Designing a minibinder against TonB

This site on TonB, an energy transducer from Sphingomonadales, poses a mixed chemical problem. Greasy side chains lie among charged ones where a helix runs beside a strand, and a binder has to cover the first kind without stranding the second away from water.

The target sequence is: MSSALELYRAALWRQIDAHRPRGVTMRGTAMIRFRLSPDGALIEATVSRTSGLIQLDKIALRSVRQAAPFPQAPAGIADTQLTFEIPINFR

The 63-residue binder starts as: SFELDILSLLGNEAAIKALARKAIRTGNIEKLRELVRDFTEGYSPELQEEYFRKFDEIVRKNQ

Computed backbone of the complex, before any changes:
């Protein structure tokens, strides 16, 4: 039941990870909450949990915004299921 | 102290500290609140409200 959504979320995470800027020396994890349209367009994104570093949080938020647009959502997924909260980890 | 509390709220970044210290030296509480707003732009409403609650408490304690 949730496997299509889990695979979709993993794809979103990989796309976001691929768009993170290189050379970031700050370390930490920000949680970004974001909502997508069925077409994969980014409707909104916010920092929902701080890494403790404001600039790192903004880099994380920008990485999600720069990764948009995302793939089309799988068939059978309701719009209410298209809100995701994903950790952006800087190691 | 008031300065330590403000800097703890805003984090450890040097540019942020410098702006906050300048506002503290001039007694400009409105500028400090503006810094909180500017640096938390893009945060969820719940998280941003938490920062403002903490800021208001720090200011109240300094009276």
């Amino acid at each position: 039941m949730s496997s299509a959504l889990e695979l979709y979320r993993a794809a979103l995470w990989r796309q976001i990870d691929a768009h993170r800027p290189r050379g970031v020396t700050m370390r930490g994890t920000a949680m970004i909450r974001f909502r997508l349209s069925p077409d994969g367009a980014l409707i909104e994104a916010t920092v929902s949990r701080t890494s403790g570093l404001i600039q790192l949080d903004k880099i994380a938020l920008r990485s999600v915004r720069q990764a948009a647009p995302f793939p089309q959502a799988p068939a059978g997924i309701a719009d209410t299921q298209l809100t995701f909260e994903i950790p952006i980890n800087f190691r | 102290s008031f300065e330590l509390d403000i800097l703890s709220l805003l984090g450890n970044e040097a540019a942020i500290k410098a702006l906050a210290r300048k506002a503290i030296r001039t007694g400009n509480i409105e500028k400090l609140r503006e810094l909180v707003r500017d640096f938390t732009e893009g945060y969820s409403p719940e998280l941003q409200e938490e920062y403002f609650r903490k800021f208001d408490e720090i200011v109240r304690k300094n009276q």

All structures and binding outcomes here are computational predictions, and none has been measured. Mutations are always in the binder, and the residues they touch are always TonB's. Each mutant is compared with the parent sequence, the best design so far.

What happens with aspartate in place of Ile16, leucine for Asp38, asparagine for Gly42 and isoleucine for Leu47? Ile16 rests on TonB's Ile54, Asp38 grazes Lys58, Gly42 pairs backbones with Val47, and Leu47 touches Val47 and Arg49. The modelled interface deteriorates sharply, leaving no reliable pose. Putting a charge against Ile54 may contribute.

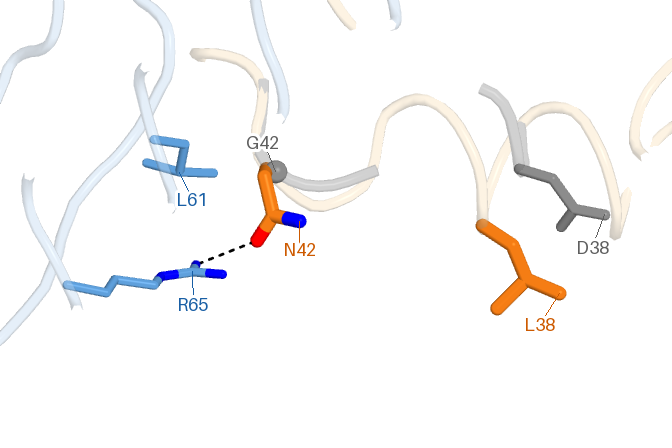
Asparagine for Gly42 and leucine for Asp38 near Leu61 and Arg65, with old side chains gray, new ones orange and target residues blue. Only one of the repeated predictions is pictured each time, with dashes for its possible hydrogen bonds; the description keeps to bonds found in a majority of the models.

Can the binder's interface loop take tyrosine in place of Glu41, leucine for Tyr43 and asparagine for Ser44? The backbones of Glu41 and Ser44 hydrogen-bond to Lys58 and Val47 respectively, while Tyr43 covers Val47 and bonds to Asp57. Predicted binding is far weaker, with no dependable placement. Leucine cannot make tyrosine's hydrogen bond, which is one possible cause.

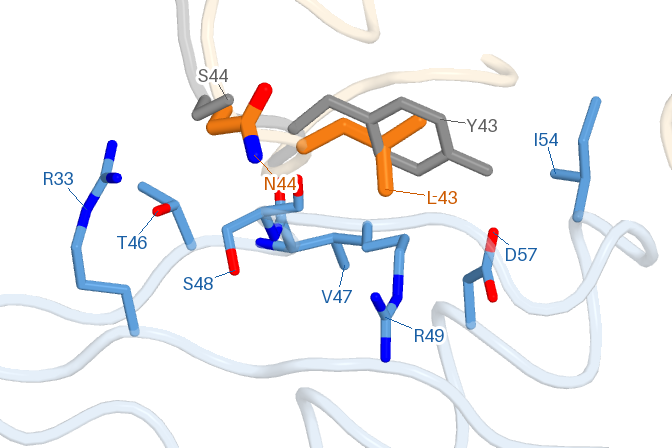
Leucine for Tyr43 and asparagine for Ser44, overlaid on the parent's pose near Val47 and Asp57.

How about leucine in place of Phe39 and aspartate for Ser44? Phe39, on the third helix, lies against Ile54 and bonds to Lys58 through its backbone; Ser44 pairs with Val47. The modelled interface improves, and this becomes the parent sequence. Leu39 keeps both contacts. Asp44 keeps the pairing and adds a salt bridge to Arg33, a hydrogen bond to Thr46 and contact with Ser48, probably the main gain. Elsewhere, the binder's Tyr51 engages Thr50 and Ile54, while Glu13, Glu41 and Glu46 lose their hold on Gln55, Lys58 and Arg33, respectively.

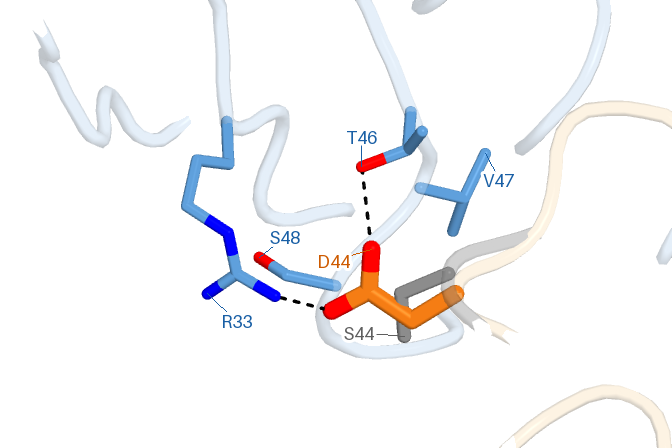
Aspartate for Ser44 beside Arg33, Thr46, Val47 and Ser48.

What follows from aspartate in place of Leu39, methionine for Gly42, leucine for Tyr43 and asparagine for Asp44? These residues meet Ile54, Val47, Asp57 and Arg33, respectively. The mutant is predicted to bind much more weakly and finds no convincing pose. Several contacts are at risk together, so blame cannot be divided.

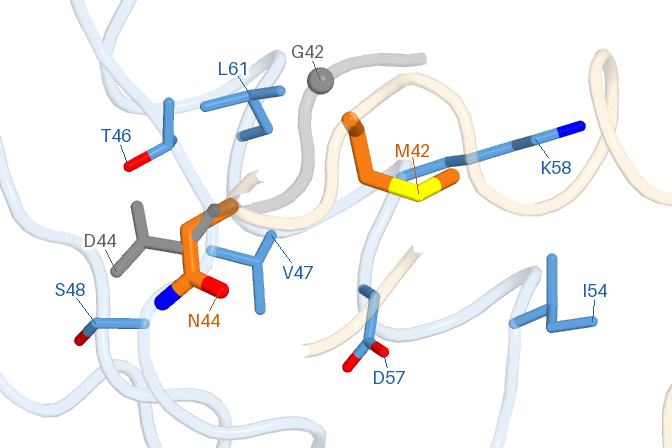
Methionine for Gly42 and asparagine for Asp44 near Thr46, Val47 and Leu61.

Does anything change with lysine in place of Glu13, asparagine for Asp38 and tyrosine for Leu39? The first two skim Gln55 and Lys58, while Leu39 contacts Ile54 and Lys58. The modelled interface deteriorates greatly. Lys13 settles against Gln55 and Tyr39 still reaches Ile54, but the backbone bond to Lys58 disappears. Losing two acids may also be costly beside this basic site.

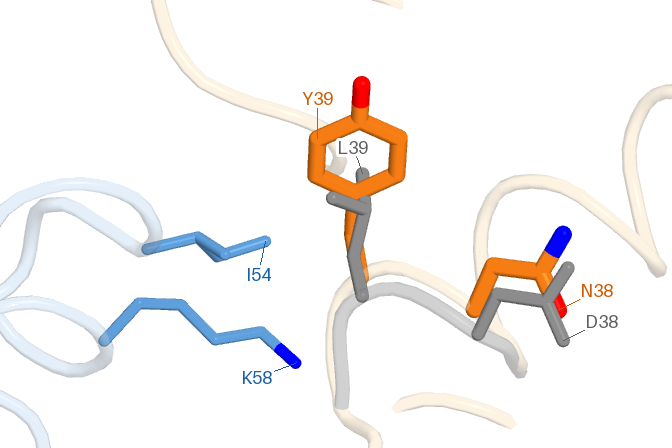
Tyrosine for Leu39 and asparagine for Asp38 near Ile54 and Lys58.

What about alanine in place of Leu19, valine for Asp38 and aspartate for Gly42? Leu19 has no lasting target contact, Asp38 grazes Lys58, and Gly42 offers only backbone to Val47. This mutant is predicted to bind more tightly, and all three mutations carry forward. Asp42 retains the pairing, leans on Leu61 and forms a salt bridge with Arg65. As the other two gain no contacts, it is the likeliest contributor.

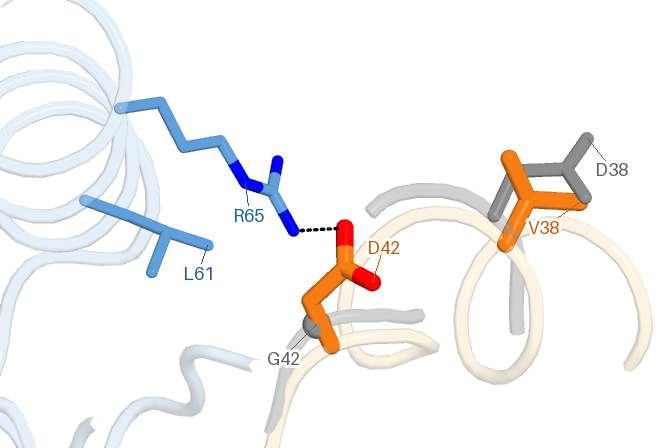
Aspartate for Gly42 and valine for Asp38 near Leu61 and Arg65.

How does the binder fare with alanine in place of Glu13, glutamate for Leu39, alanine for Asp42 and asparagine for Asp44? Glu13 brushes Gln55, Leu39 covers Ile54, and the aspartates bridge to Arg65 and Arg33. Predicted binding weakens drastically. The loop keeps its backbone pairing but loses both bridges, and Glu39 trades Ile54 for a salt bridge to Lys58, apparently too little compensation.

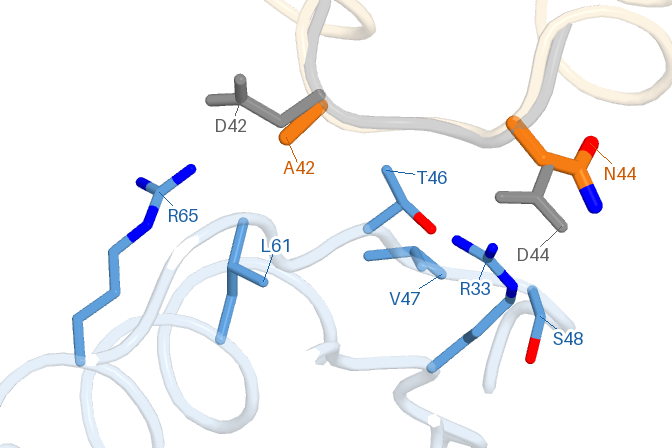
Alanine for Asp42 and asparagine for Asp44 near Arg33, Val47 and Arg65.

Is there room for alanine in place of Leu10, arginine for Tyr43 and glutamate for Asp44? Leu10 skims Ile54, Tyr43 bonds to Asp57, and Asp44 to Arg33. The modelled interface deteriorates badly, and the pose becomes uncertain. Arginine may suit the greasy Val47 poorly, and glutamate may be too long to copy aspartate's bonds.

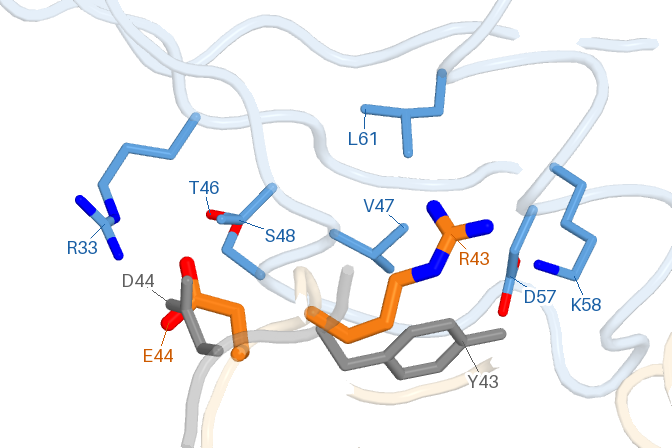
Arginine for Tyr43 and glutamate for Asp44, overlaid on the parent's pose near Arg33, Val47 and Asp57.

What comes of glutamate in place of Asp5, glycine for Asp42 and threonine for Asp44? Asp5 holds no steady contact, while the others pair with Arg65 and Arg33. Much weaker binding is predicted. Both loop backbones still bond to Val47, but the salt bridges vanish, along with the Leu61 and Thr46 contacts, suggesting that these side chains add a good deal.

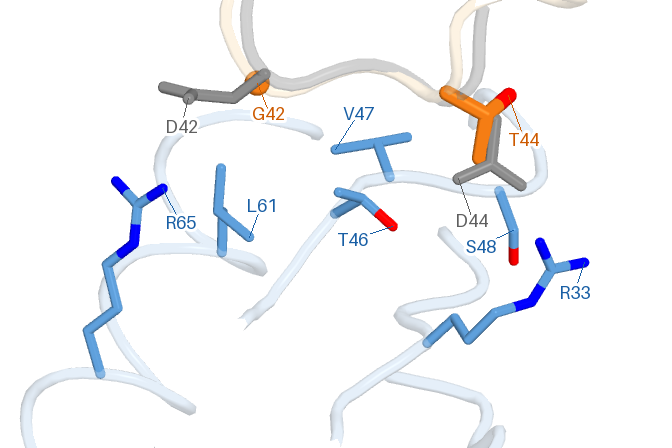
Threonine for Asp44 and glycine for Asp42 near Arg33, Val47 and Arg65.

Now, what of arginine in place of Leu9, alanine for Leu39, isoleucine for Thr40 and histidine for Asp42? Leu9 and Thr40 fringe Ile54, Leu39 presses on it, and Asp42 meets Arg65. The modelled interface is far poorer, with no trustworthy pose. Less cover for Ile54 and a missing acid could both matter.

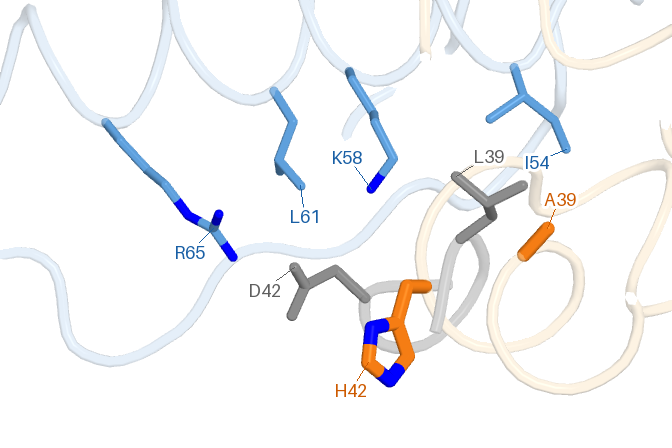
Histidine for Asp42 and alanine for Leu39, overlaid on the parent's pose near Ile54 and Arg65.

What is the effect of glutamate in place of Leu4, proline for Ala14, glutamate for Arg25 and leucine for Phe55? None of these helical residues steadily touches TonB. The modelled interface improves, making this the parent sequence. The new residues make no steady contact either, though the binder's Leu47 now reaches Ser48. The contacts hardly explain the gain; a more negative overall charge might help.

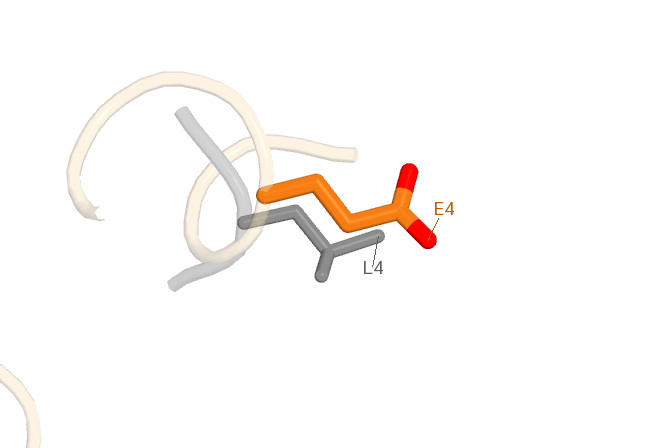
Glutamate for Leu4, with no target residue close enough to draw.

What if we put leucine in place of Glu4, phenylalanine for Leu39, and glycine for both Asp42 and Asp44? Glu4 is away from the interface, Leu39 lies on Ile54 and Lys58, and the aspartates hold the two arginines. Predicted binding falls steeply, without a credible pose. Two glycines remove the bridges and may loosen the loop.

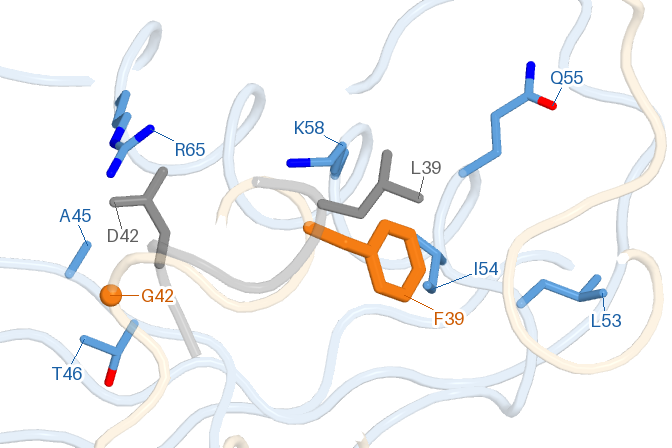
Phenylalanine for Leu39 and glycine for Asp42, overlaid on the parent's pose near Ile54, Lys58 and Arg65.

Will the loop accept phenylalanine in place of Asp42, methionine for Tyr43 and threonine for Asp44? The originals bond to Arg65, Asp57 and Arg33. The modelled interface deteriorates severely and no pose is reliable. Extra greasy surface seems a poor exchange for bonds to charged partners.

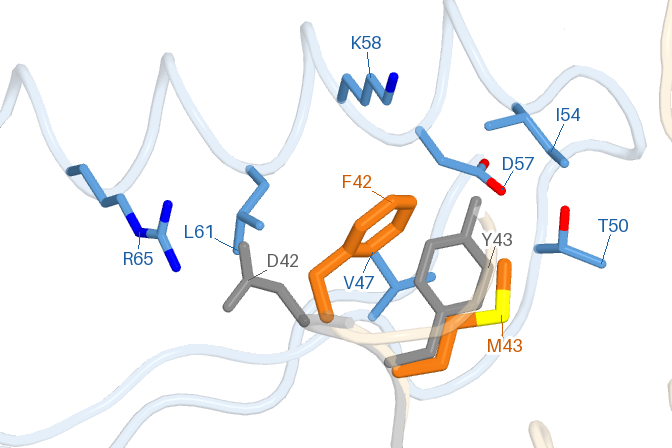
Phenylalanine for Asp42 and methionine for Tyr43 near Val47, Asp57 and Arg65.

Where do tyrosine in place of Leu9, arginine for Glu13 and threonine for Tyr43 lead? Leu9 grazes Ile54, Glu13 rests on Gln55, and Tyr43 spans Val47 and Asp57. The mutant is predicted to bind far more weakly. The binder shifts: Tyr9 gains Gly52 and Ile54, but Thr43 has no steady contact and the unchanged Asp42 loses its partners. This suggests that Tyr43 helps seat the loop.

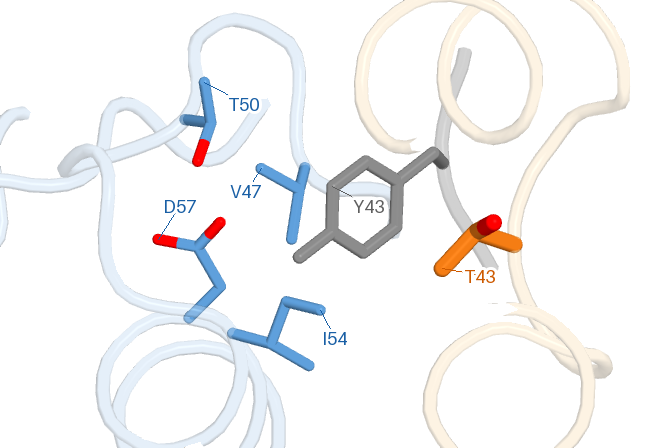
Threonine for Tyr43 near Val47, Ile54 and Asp57.

What results from phenylalanine in place of Leu10, leucine for Asp42, glutamine for Asp44 and asparagine for Tyr51? Leu10 skims Ile54, the aspartates bridge to arginines, and Tyr51 bonds to Thr50 while covering Ile54. The modelled interface suffers heavily, leaving the placement unresolved. Neither new loop residue can form a salt bridge, a plausible cause.

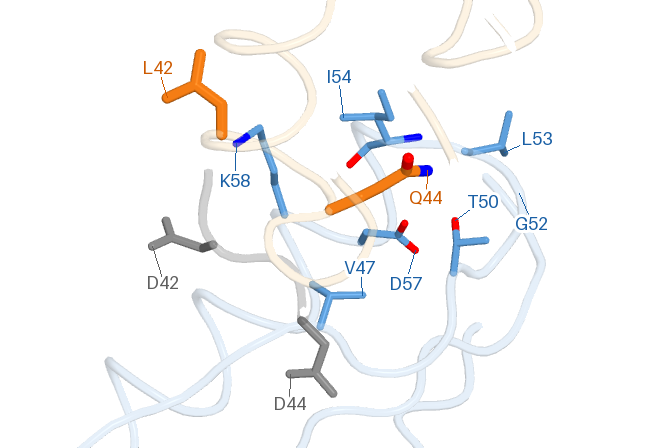
Leucine for Asp42 and glutamine for Asp44, overlaid on the parent's pose near Val47, Ile54 and Asp57.

And aspartate in place of Glu13, with glycine for both Asp42 and Leu47? Glu13 touches Gln55, Asp42 meets Leu61 and Arg65, and Leu47 lies along Val47 through Thr50. Expected binding is much weaker, with no convincing pose. Glycine strips away Leu47's packing and may also destabilize the fourth helix.

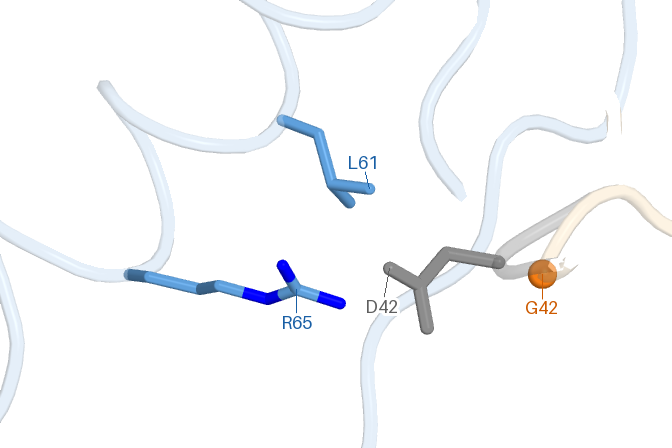
Glycine for Asp42 near Leu61 and Arg65.

How do asparagine in place of Leu39, tyrosine for Asp44 and phenylalanine for Tyr51 compare? The originals cover Ile54, bridge to Arg33 and bond to Thr50, respectively. The modelled interface deteriorates markedly. Asn39 only brushes its partners, while the two new rings touch TonB without the old side-chain bonds. Contact alone apparently cannot replace matched chemistry.

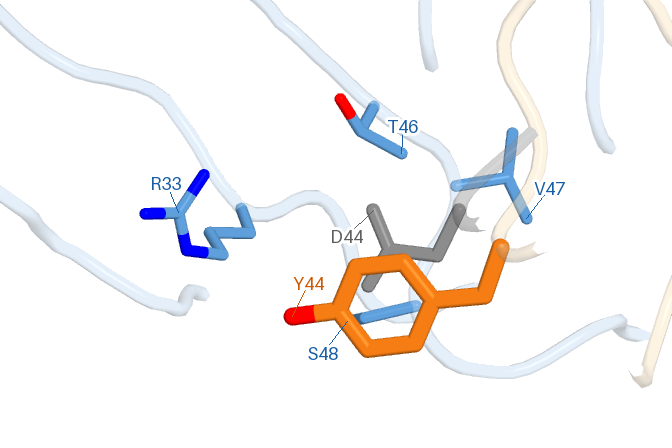
Tyrosine for Asp44 beside Arg33, Thr46, Val47 and Ser48.

What does phenylalanine do in place of both Leu10 and Tyr43? Leu10 grazes Ile54, and Tyr43 covers Val47 while bonding to Asp57. Predicted binding is far weaker. Phe10 makes only glancing contacts; Phe43 lies against Val47, Ile54 and Asp57 but loses the hydrogen bond. Covering a carboxylate without bonding to it is probably costly, though Phe10 may share responsibility.

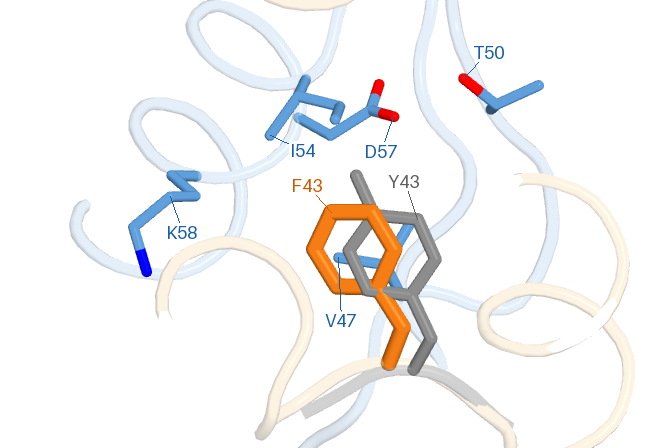
Phenylalanine for Tyr43 near Val47, Ile54 and Asp57.

The best design carries Glu4, Pro14, Ala19, Glu25, Val38, Leu39, Asp42, Asp44 and Leu55. Its modelled interface is confident and far better than the starting one.

Its sequence is: SFEEDILSLLGNEPAIKAAARKAIETGNIEKLRELVRVLTEDYDPELQEEYFRKLDEIVRKNQ

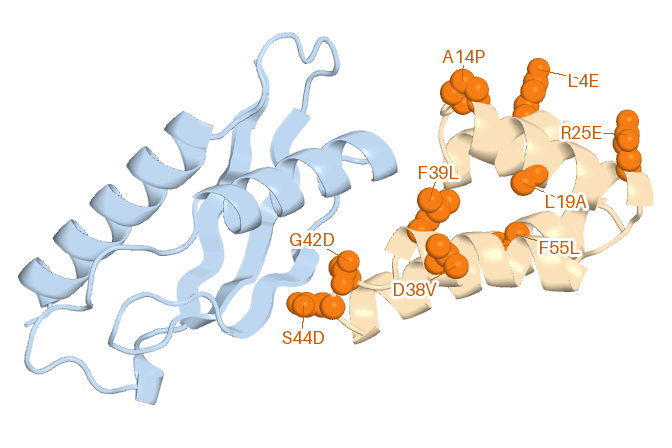
The final complex, with the target pale blue, the binder pale orange and side chains that differ from the start as orange spheres.

The predictions favor a binder loop that pairs its backbone with TonB's Val47 and presents aspartate at 42 for Arg65, tyrosine at 43 for Val47 and Asp57, and aspartate at 44 for Arg33 and Thr46. Around it, they favor leucine at 39 against Ile54, leucine at 47 along the target's strand, and tyrosine at 51 for Thr50 and Ile54. They argue against removing the loop's acids, dropping Tyr43's hydroxyl, or making position 39 small or polar. Since mutations always came in groups, these single-position preferences remain inferences.